# A nanobody against a RidA family protein

Our target is a RidA family protein from Euryarchaeota. The site we're looking at is a largely polar surface of helices and neighbouring loops.

Here is the target: MKKVLKTTNAPAPVGPYAQGVVAGDFVFVSGQIPVMKTGELVLNDIEKATDVVLDNIEAILKEENLSLQDIIKSEVYLKDLGNFEKFNKIYEKRFSFDIKPSRVTVEVSKLPKNSDIEISCIAYKNKK

And here is our starting binder, a nanobody: EVQLVESGGGVVQPGGSLRLSCAASGFNFYSYWMSWVRQAPGKGPEWVSSISSGGSIALYADSVKGRFTISRDNSKNTLYLQMNSLRPEDTALYYCAKELGPRRGEFDYSSQGTLVTVSS

Predicted structure:
């Protein structure tokens, strides 16, 4: 059974997609860009942008009582791979768990709203 | 072992200010939303404010919005609550809490709290 996730604590979708979808034991979170709840976009500060993106993902996951610990796959899109080490410093701190998600990181030509980073992910519901 | 230690409470007059602190240890502070919850004498716990793990999302109860500011310093594992324009109805024991889930109201109350008394 599929279920749509929705929270006002993360940016609303601006197109034909859900913030996230639950399908069985899996939760799929749409790509998040570093837009704050206020509508402000964080540019030219990849460390803050990474925190904002991960906070948005976390807010969506909280609708299923999940956290970043429940992520099994993360897909990271960077405008500039020159930012990789600064991005990774924050990512590493936020994913300081025994089992970390699988990850892909790539450089892209452009992201929505000319963002510096976008992350999507898949989470797994531990049946507790 | 999760430990949360609150400080900064005291006695103030109406209109006064206090800054509460919460020192956290025994868990990865940067991985959890943190909250302030208060309990007035003879009443049940009341959620006051929450802040996201990275600090970019702050939520407030209507009764404190505009007067209180939640913040965190992830490099110091410390949560803060700046309380301005205090009122007698803000008198309570204030706890910081590691959030377990947003919709169930489940909080880890493994702390003693800090007492705030607002009276003339």
């Amino acid at each position: 059974m599929k279920k749509v996730l929705k929270t006002t604590n993360a940016p609303a979708p601006v197109g034909p997609y859900a913030q996230g979808v639950v399908a069985g034991d899996f939760v799929f979170v749409s790509g998040q860009i570093p837009v704050m709840k206020t509508g402000e976009l964080v540019l030219n500060d990849i460390e803050k942008a990474t925190d904002v993106v991960l906070d948005n993902i976390e807010a969506i996951l909280k609708e299923e009582n999940l956290s970043l610990q429940d992520i099994i796959k993360s897909e990271v899109y960077l405008k500039d791979l020159g930012n990789f080490e600064k991005f990774n410093k924050i990512y590493e701190k936020r994913f300081s768990f025994d089992i970390k998600p699988s990850r892909v990181t790539v450089e892209v030509s452009k992201l929505p709203k000319n963002s510096d980073i976008e992350i999507s992910c898949i989470a797994y519901k531990n049946k507790k | 072992e999760v430990q949360l230690v609150e400080s900064g409470g005291g006695v103030v007059q109406p209109g006064g200010s206090l800054r509460l602190s919460c020192a956290a240890s025994g868990f990865n502070f940067y991985s959890y939303w943190m909250s302030w919850v208060r309990q007035a004498p003879g009443k049940g716990p009341e959620w006051v404010s929450s802040i996201s793990s990275g600090g970019s999302i702050a939520l407030y109860a209507d009764s404190v919005k505009g007067r209180f500011t939640i913040s965190r310093d992830n490099s110091k594992n410390t949560l803060y609550l700046q309380m301005n324009s205090l009122r007698p109805e803000d008198t309570a024991l204030y706890y910081c809490a590691k959030e377990l889930g947003p919709r169930r109201g489940e909080f880890d109350y493994s702390s003693q709290g800090t007492l705030v008394t607002v009276s003339s």

Numbering runs sequentially along each chain, without an antibody scheme. Every structure and outcome here comes from computational prediction rather than measurement. Each candidate is built on, and compared with, the best design so far, which I'll call the parent sequence.

1. We begin with S52T/S53T, in CDR2. These serines hydrogen-bond to target Asp55 and Glu58, respectively. It would seem that the pair leaves predicted affinity far lower. Both bonds survive, and binder Thr53 even adds contact with target Arg94, so the contacts don't explain the drop.

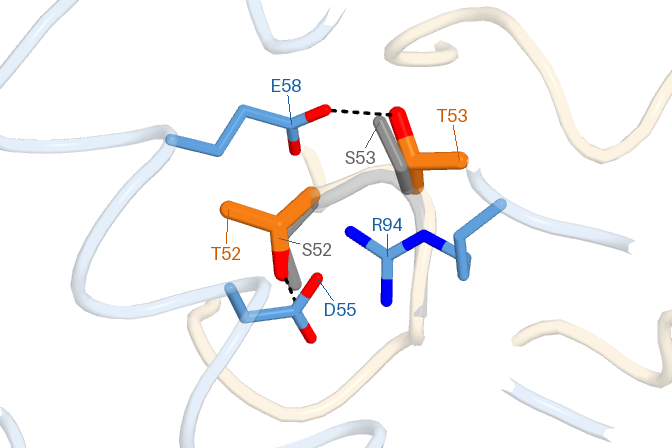
S52T/S53T near target Asp55, Glu58 and Arg94, with old side chains gray, new ones orange and target residues blue. Each close-up shows one of several predicted models, with close polar atoms joined by dashes; the description keeps to bonds found in a majority of the models.

2. Next comes G55A/I57V. Binder Gly55 bonds through its backbone to target Asp55, while binder Ile57 rests against that aspartate and target Asn9. The model says these mutations weaken the interface. The backbone bond remains, but valine trades target Asp55 for Lys37, perhaps a poorer fit.

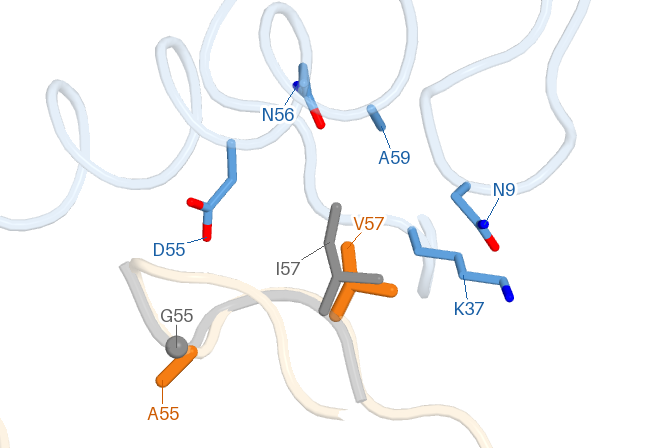
G55A/I57V beside target Asn9, Lys37 and Asp55.

3. In CDR1, S31H replaces a serine that only grazes target Glu58 and Phe97. This variant's predicted affinity increases, and it becomes the parent sequence. The histidine lies against target Phe97 and hydrogen-bonds to target Ser96, as binder Asn28 now does too. Its polar ring probably spans a gap that serine cannot.

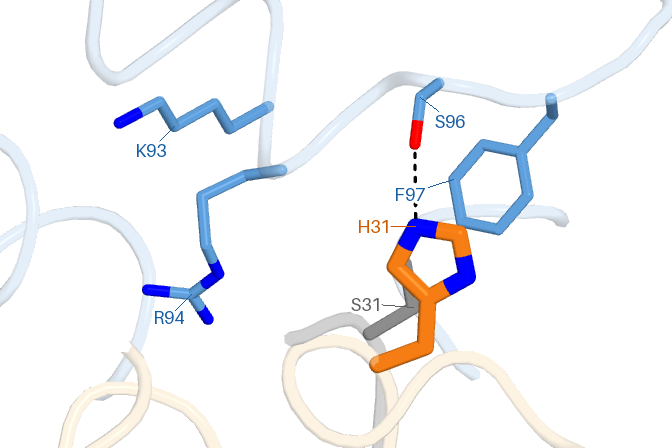
S31H with target Ser96 and Phe97.

4. Now take G54H/L59I. The glycine's backbone bonds to target Asp55, and the leucine touches target Asn9. With these mutations, the binder is predicted to hold the target far less firmly. Both contacts persist, but histidine engages target Asp51, which binder Tyr30 loses, and binder Asn28 lets go of target Ser96. The ring may be crowding CDR1.

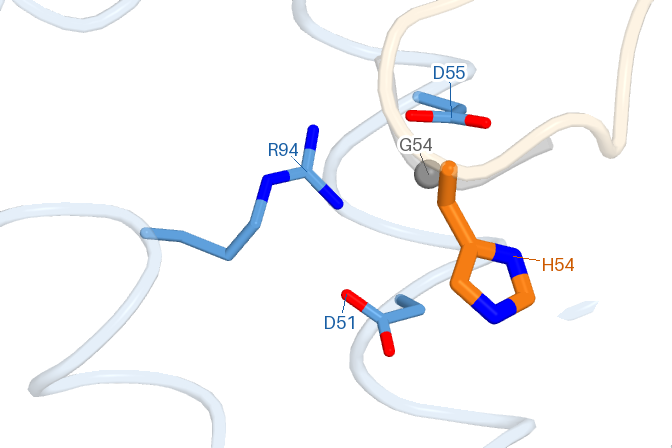
G54H among target Asp51, Asp55 and Arg94.

5. S56R changes a serine that touches target Val52 and bonds to target Asp55 through both backbone and side chain. In this candidate, modelled binding is much weaker than in the parent sequence. No reliable pose emerges. Arginine might seem suited to an aspartate, but it is probably too long for this spot.

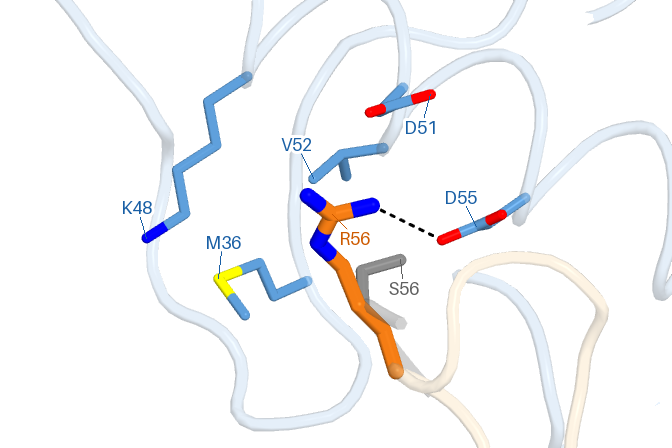
S56R facing target Asp51, Val52 and Asp55.

6. G55H/I57M revisits the glycine bonded to target Asp55 and the isoleucine against target Asn9 and Asp55. It would seem that this lowers predicted affinity. Methionine, like valine earlier, exchanges target Asp55 for Lys37, and binder Leu59 slips off target Asn9. Isoleucine's shape may matter, although both candidates also replace the glycine.

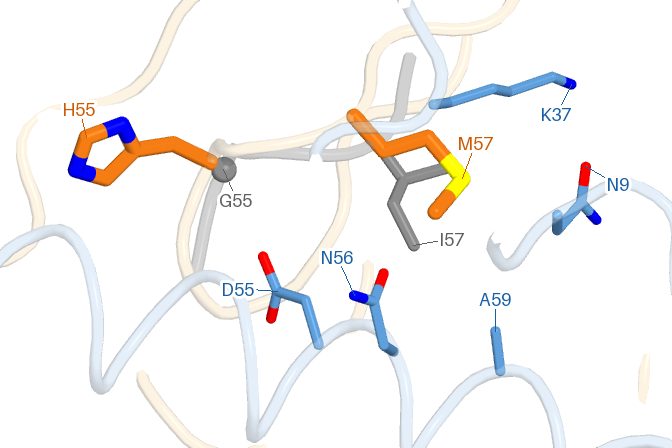
G55H/I57M near target Asn9, Lys37 and Asp55.

7. Over in CDR3, we have G101L/P102G. The glycine has no lasting contact, and the proline leans on target Asn65. The model says this strengthens the interface, so both mutations carry forward. Leucine reaches target Ser67 and Gln69, while the new glycine merely skims the surface. Added packing, a more flexible loop, or both could be responsible.

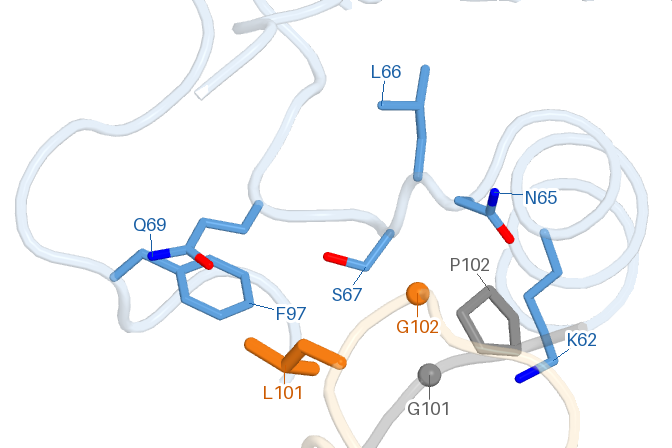
G101L/P102G by target Asn65, Ser67 and Gln69, with the old binder laid onto the new pose.

8. Consider H31Y/G102Y. The histidine engages target Ser96 and Phe97, and the glycine brushes target Lys62 and the loop beyond. The variant's computed affinity decreases. Binder Tyr102 gains a hydrogen bond to target Asp70, and binder Tyr31 bonds to the backbone of target Ser96. But the binder's Asn28 and Leu101 lose target Ser96 and Ser67, respectively, suggesting that the larger rings unsettle their neighbours.

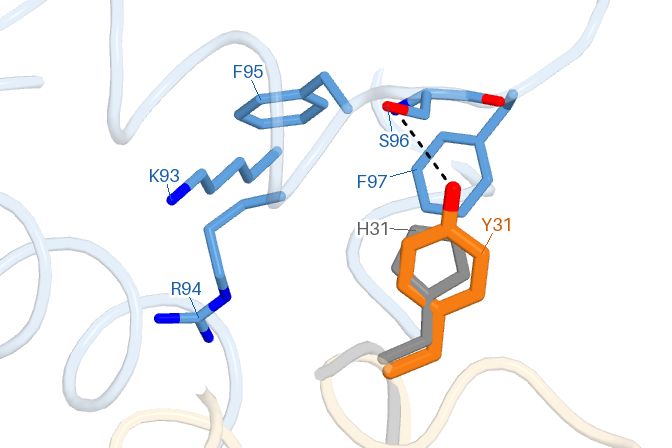
H31Y alongside target Ser96 and Phe97.

9. W33R/S53H replaces two hydrogen-bond partners of target Glu58; the tryptophan also covers target Ala59 and Lys62. With this pair, the binder is expected to grip far less firmly. The model cannot place it with confidence. Losing the broad aromatic ring could be the cause, as could crowding at the serine's position.

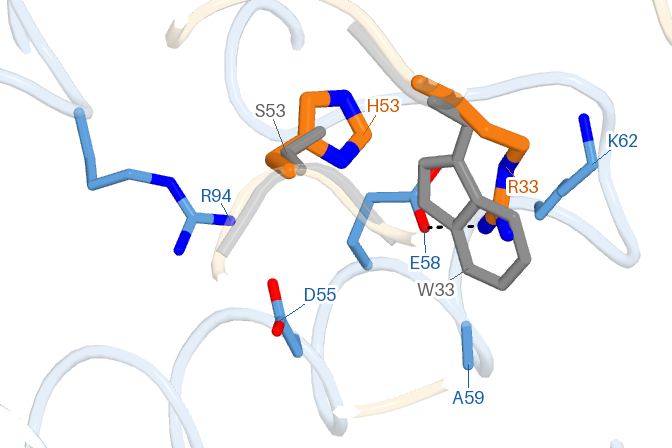
W33R/S53H around target Glu58, Ala59 and Lys62.

10. S53K/G54W alters the serine bonded to target Glu58 and the glycine bonded to target Asp55. Here, predicted binding is far weaker than in the parent sequence. Again there is no trustworthy pose to inspect, but I suspect this turn lacks room for large side chains.

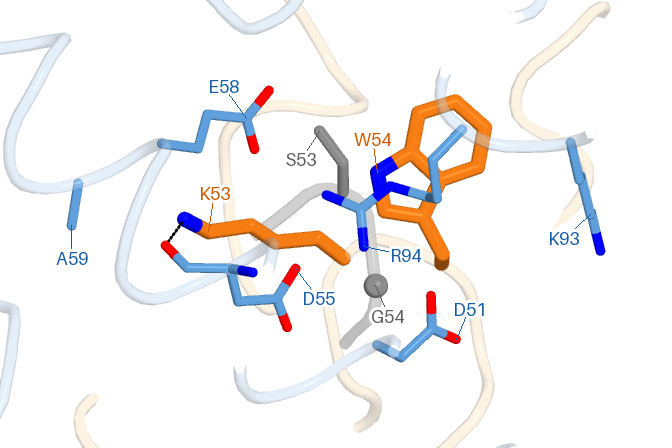
S53K/G54W near target Asp51, Asp55 and Glu58.

11. In G54R/R104H, we change that same glycine at target Asp55, plus an arginine that forms a salt bridge with target Glu63. It would seem that predicted affinity ends up far lower. Binder Arg54 pairs with target Asp51 and Asp55, but sits near the like charge of target Arg94. The pose shifts, binder Asn28 and Tyr30 lose hydrogen bonds, and the bridge to target Glu63 disappears. Those costs plausibly outweigh the new salt bridges.

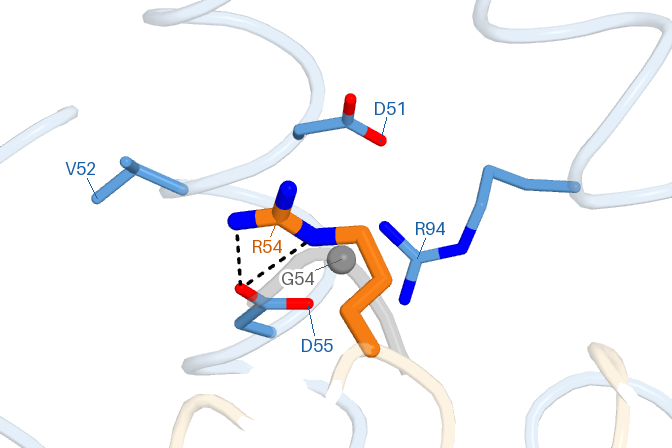
G54R with target Asp51, Asp55 and Arg94.

12. G102T/R103Y replaces a glycine in glancing contact and an arginine resting on target Asn65. The model says the interface weakens. Both new residues only brush that asparagine, so lost packing may contribute, as may a stiffer loop.

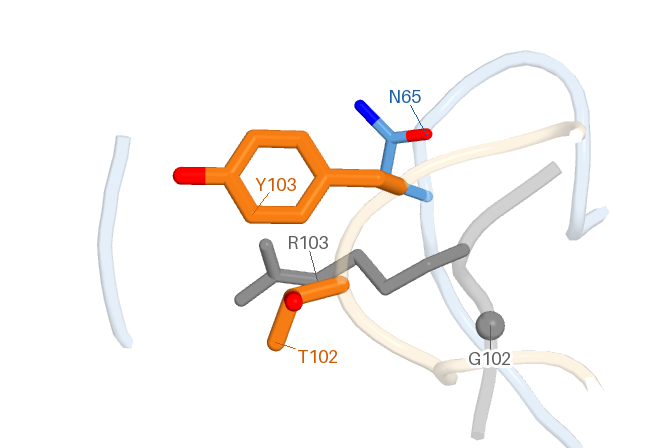
G102T/R103Y at target Asn65, with the old binder overlaid on the new pose.

13. Now for R104K/G105R. The arginine pairs with target Glu63, while the glycine has no consistent partner. The variant's predicted affinity increases, making it the parent sequence. Lysine keeps the salt bridge and also lies against target Lys62, to which the backbone of binder Arg103 now bonds. Binder Arg105 finds no stable contact. The loop probably seats better, though we can't separate the two mutations.

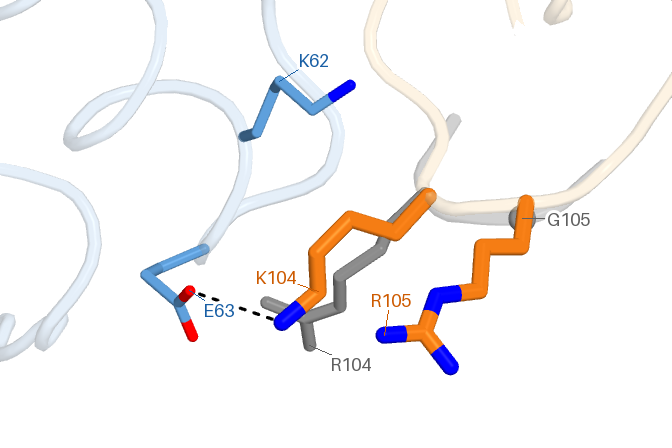
R104K/G105R beside target Lys62 and Glu63.

14. G54R/I57K puts positive charges in place of the glycine at target Asp55 and the isoleucine spanning target Asn9 and Asp55. With them, the modelled binder holds on much less firmly. Its placement is uncertain, but bulk in CDR2 may again outweigh any attraction to the acidic surface.

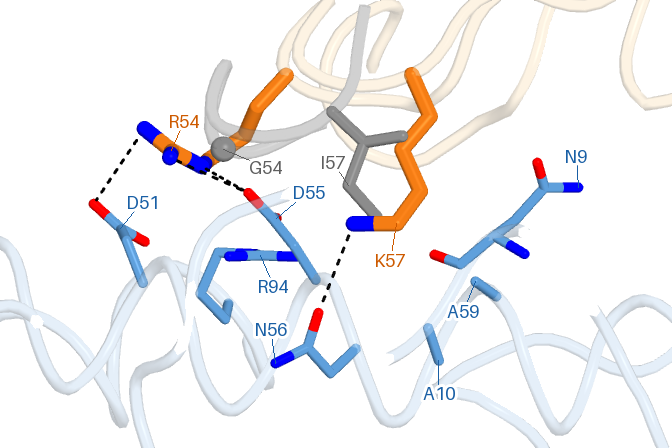
G54R/I57K near target Asn9, Asp51 and Asp55.

15. W33H/G102V swaps the tryptophan over target Glu58, Ala59 and Lys62, along with the lightly touching CDR3 glycine. In this candidate, computed binding is far weaker than in the parent sequence. Histidine keeps the hydrogen bond to target Glu58 but misses Ala59. Valine makes no lasting contact, and binder Leu101 and Arg103 lose contacts. A smaller ring and a disturbed loop may both contribute.

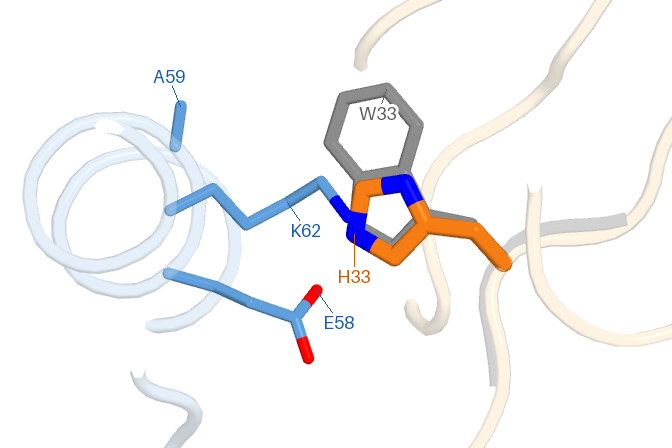
W33H against target Glu58, Ala59 and Lys62.

16. L59S/G102Y changes the leucine on target Asn9 and that same grazing glycine. It would seem that this leaves expected affinity lower. Serine loses the contact, and although tyrosine meets target Asn65, binder Arg103 and Lys104 both release target Lys62. Once more, replacing this glycine may disturb its neighbours.

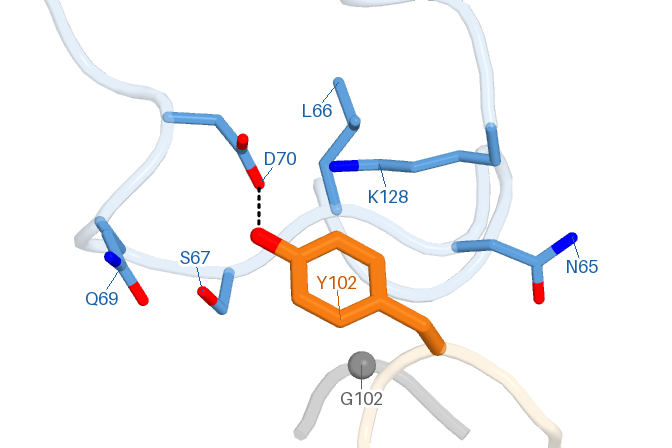
G102Y near target Asn65, Leu66 and Ser67, with the old binder superimposed on the new pose.

17. Y30F removes the hydroxyl from a tyrosine that bonds to target Asp51 and lies along target Lys93 and Arg94. The model says the interface stays about as strong, and the parent sequence is retained. Phenylalanine touches only target Lys93, while binder Asn28 and Trp33 lose target Ser96 and Ala59, respectively. The contacts don't explain why this costs so little.

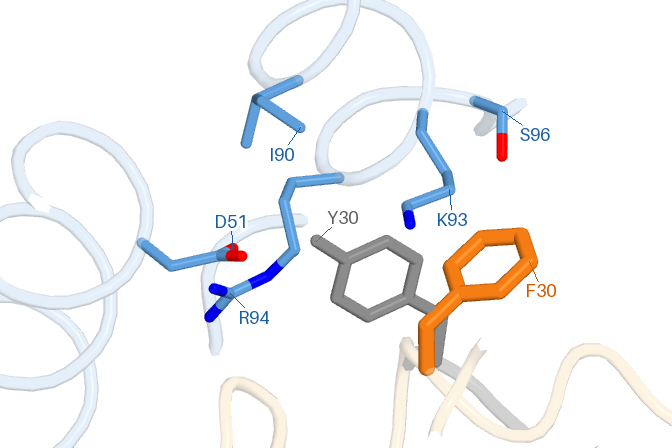
Y30F among target Asp51, Lys93 and Arg94.

Our best design is therefore candidate 13, carrying S31H/G101L/P102G/R104K/G105R. It is predicted to bind far better than the starting nanobody, with a confidently modelled interface.

Here is its sequence: EVQLVESGGGVVQPGGSLRLSCAASGFNFYHYWMSWVRQAPGKGPEWVSSISSGGSIALYADSVKGRFTISRDNSKNTLYLQMNSLRPEDTALYYCAKELLGRKREFDYSSQGTLVTVSS

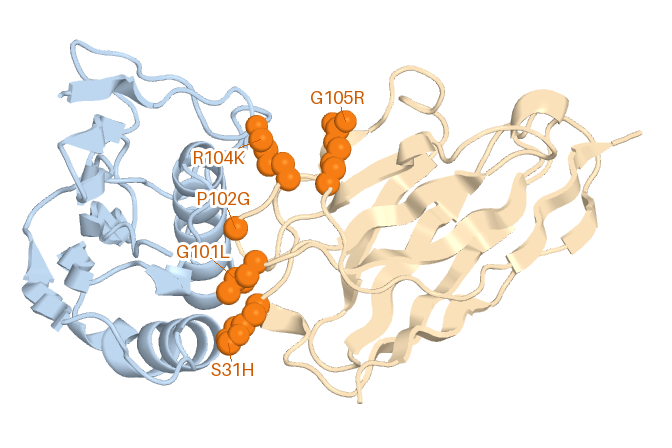
The whole final complex, with the target pale blue, the binder pale orange and side chains that differ from the start as orange spheres.

So what does this target want? At its Asp55 and Glu58, the predictions favor a compact CDR2 that supplies hydrogen bonds from hydroxyls and backbone: binder Ser52, Ser53, Gly54, Gly55 and Ser56. Beside these, they favor binder Ile57 and Leu59 against target Asn9, and the broad ring of binder Trp33 across target Glu58, Ala59 and Lys62.

In CDR1, they favor histidine at binder position 31, facing target Ser96 and Phe97, the one gain traced to a single mutation. Position 30 accepts tyrosine or phenylalanine. In CDR3, the preferred combination has leucine at 101 on target Ser67, glycine at 102, and the basic run Arg103, Lys104 and Arg105. Binder Glu99 and Lys104 supply opposite charges for target Lys62 and Glu63.

The predictions argue against enlarging the small CDR2 residues, replacing binder Trp33, or adding a side chain to binder Gly102, though most of that evidence comes from paired mutations. Above all, they disfavor long, positive side chains in CDR2, where a close fit appears to matter more than matching the target's charge.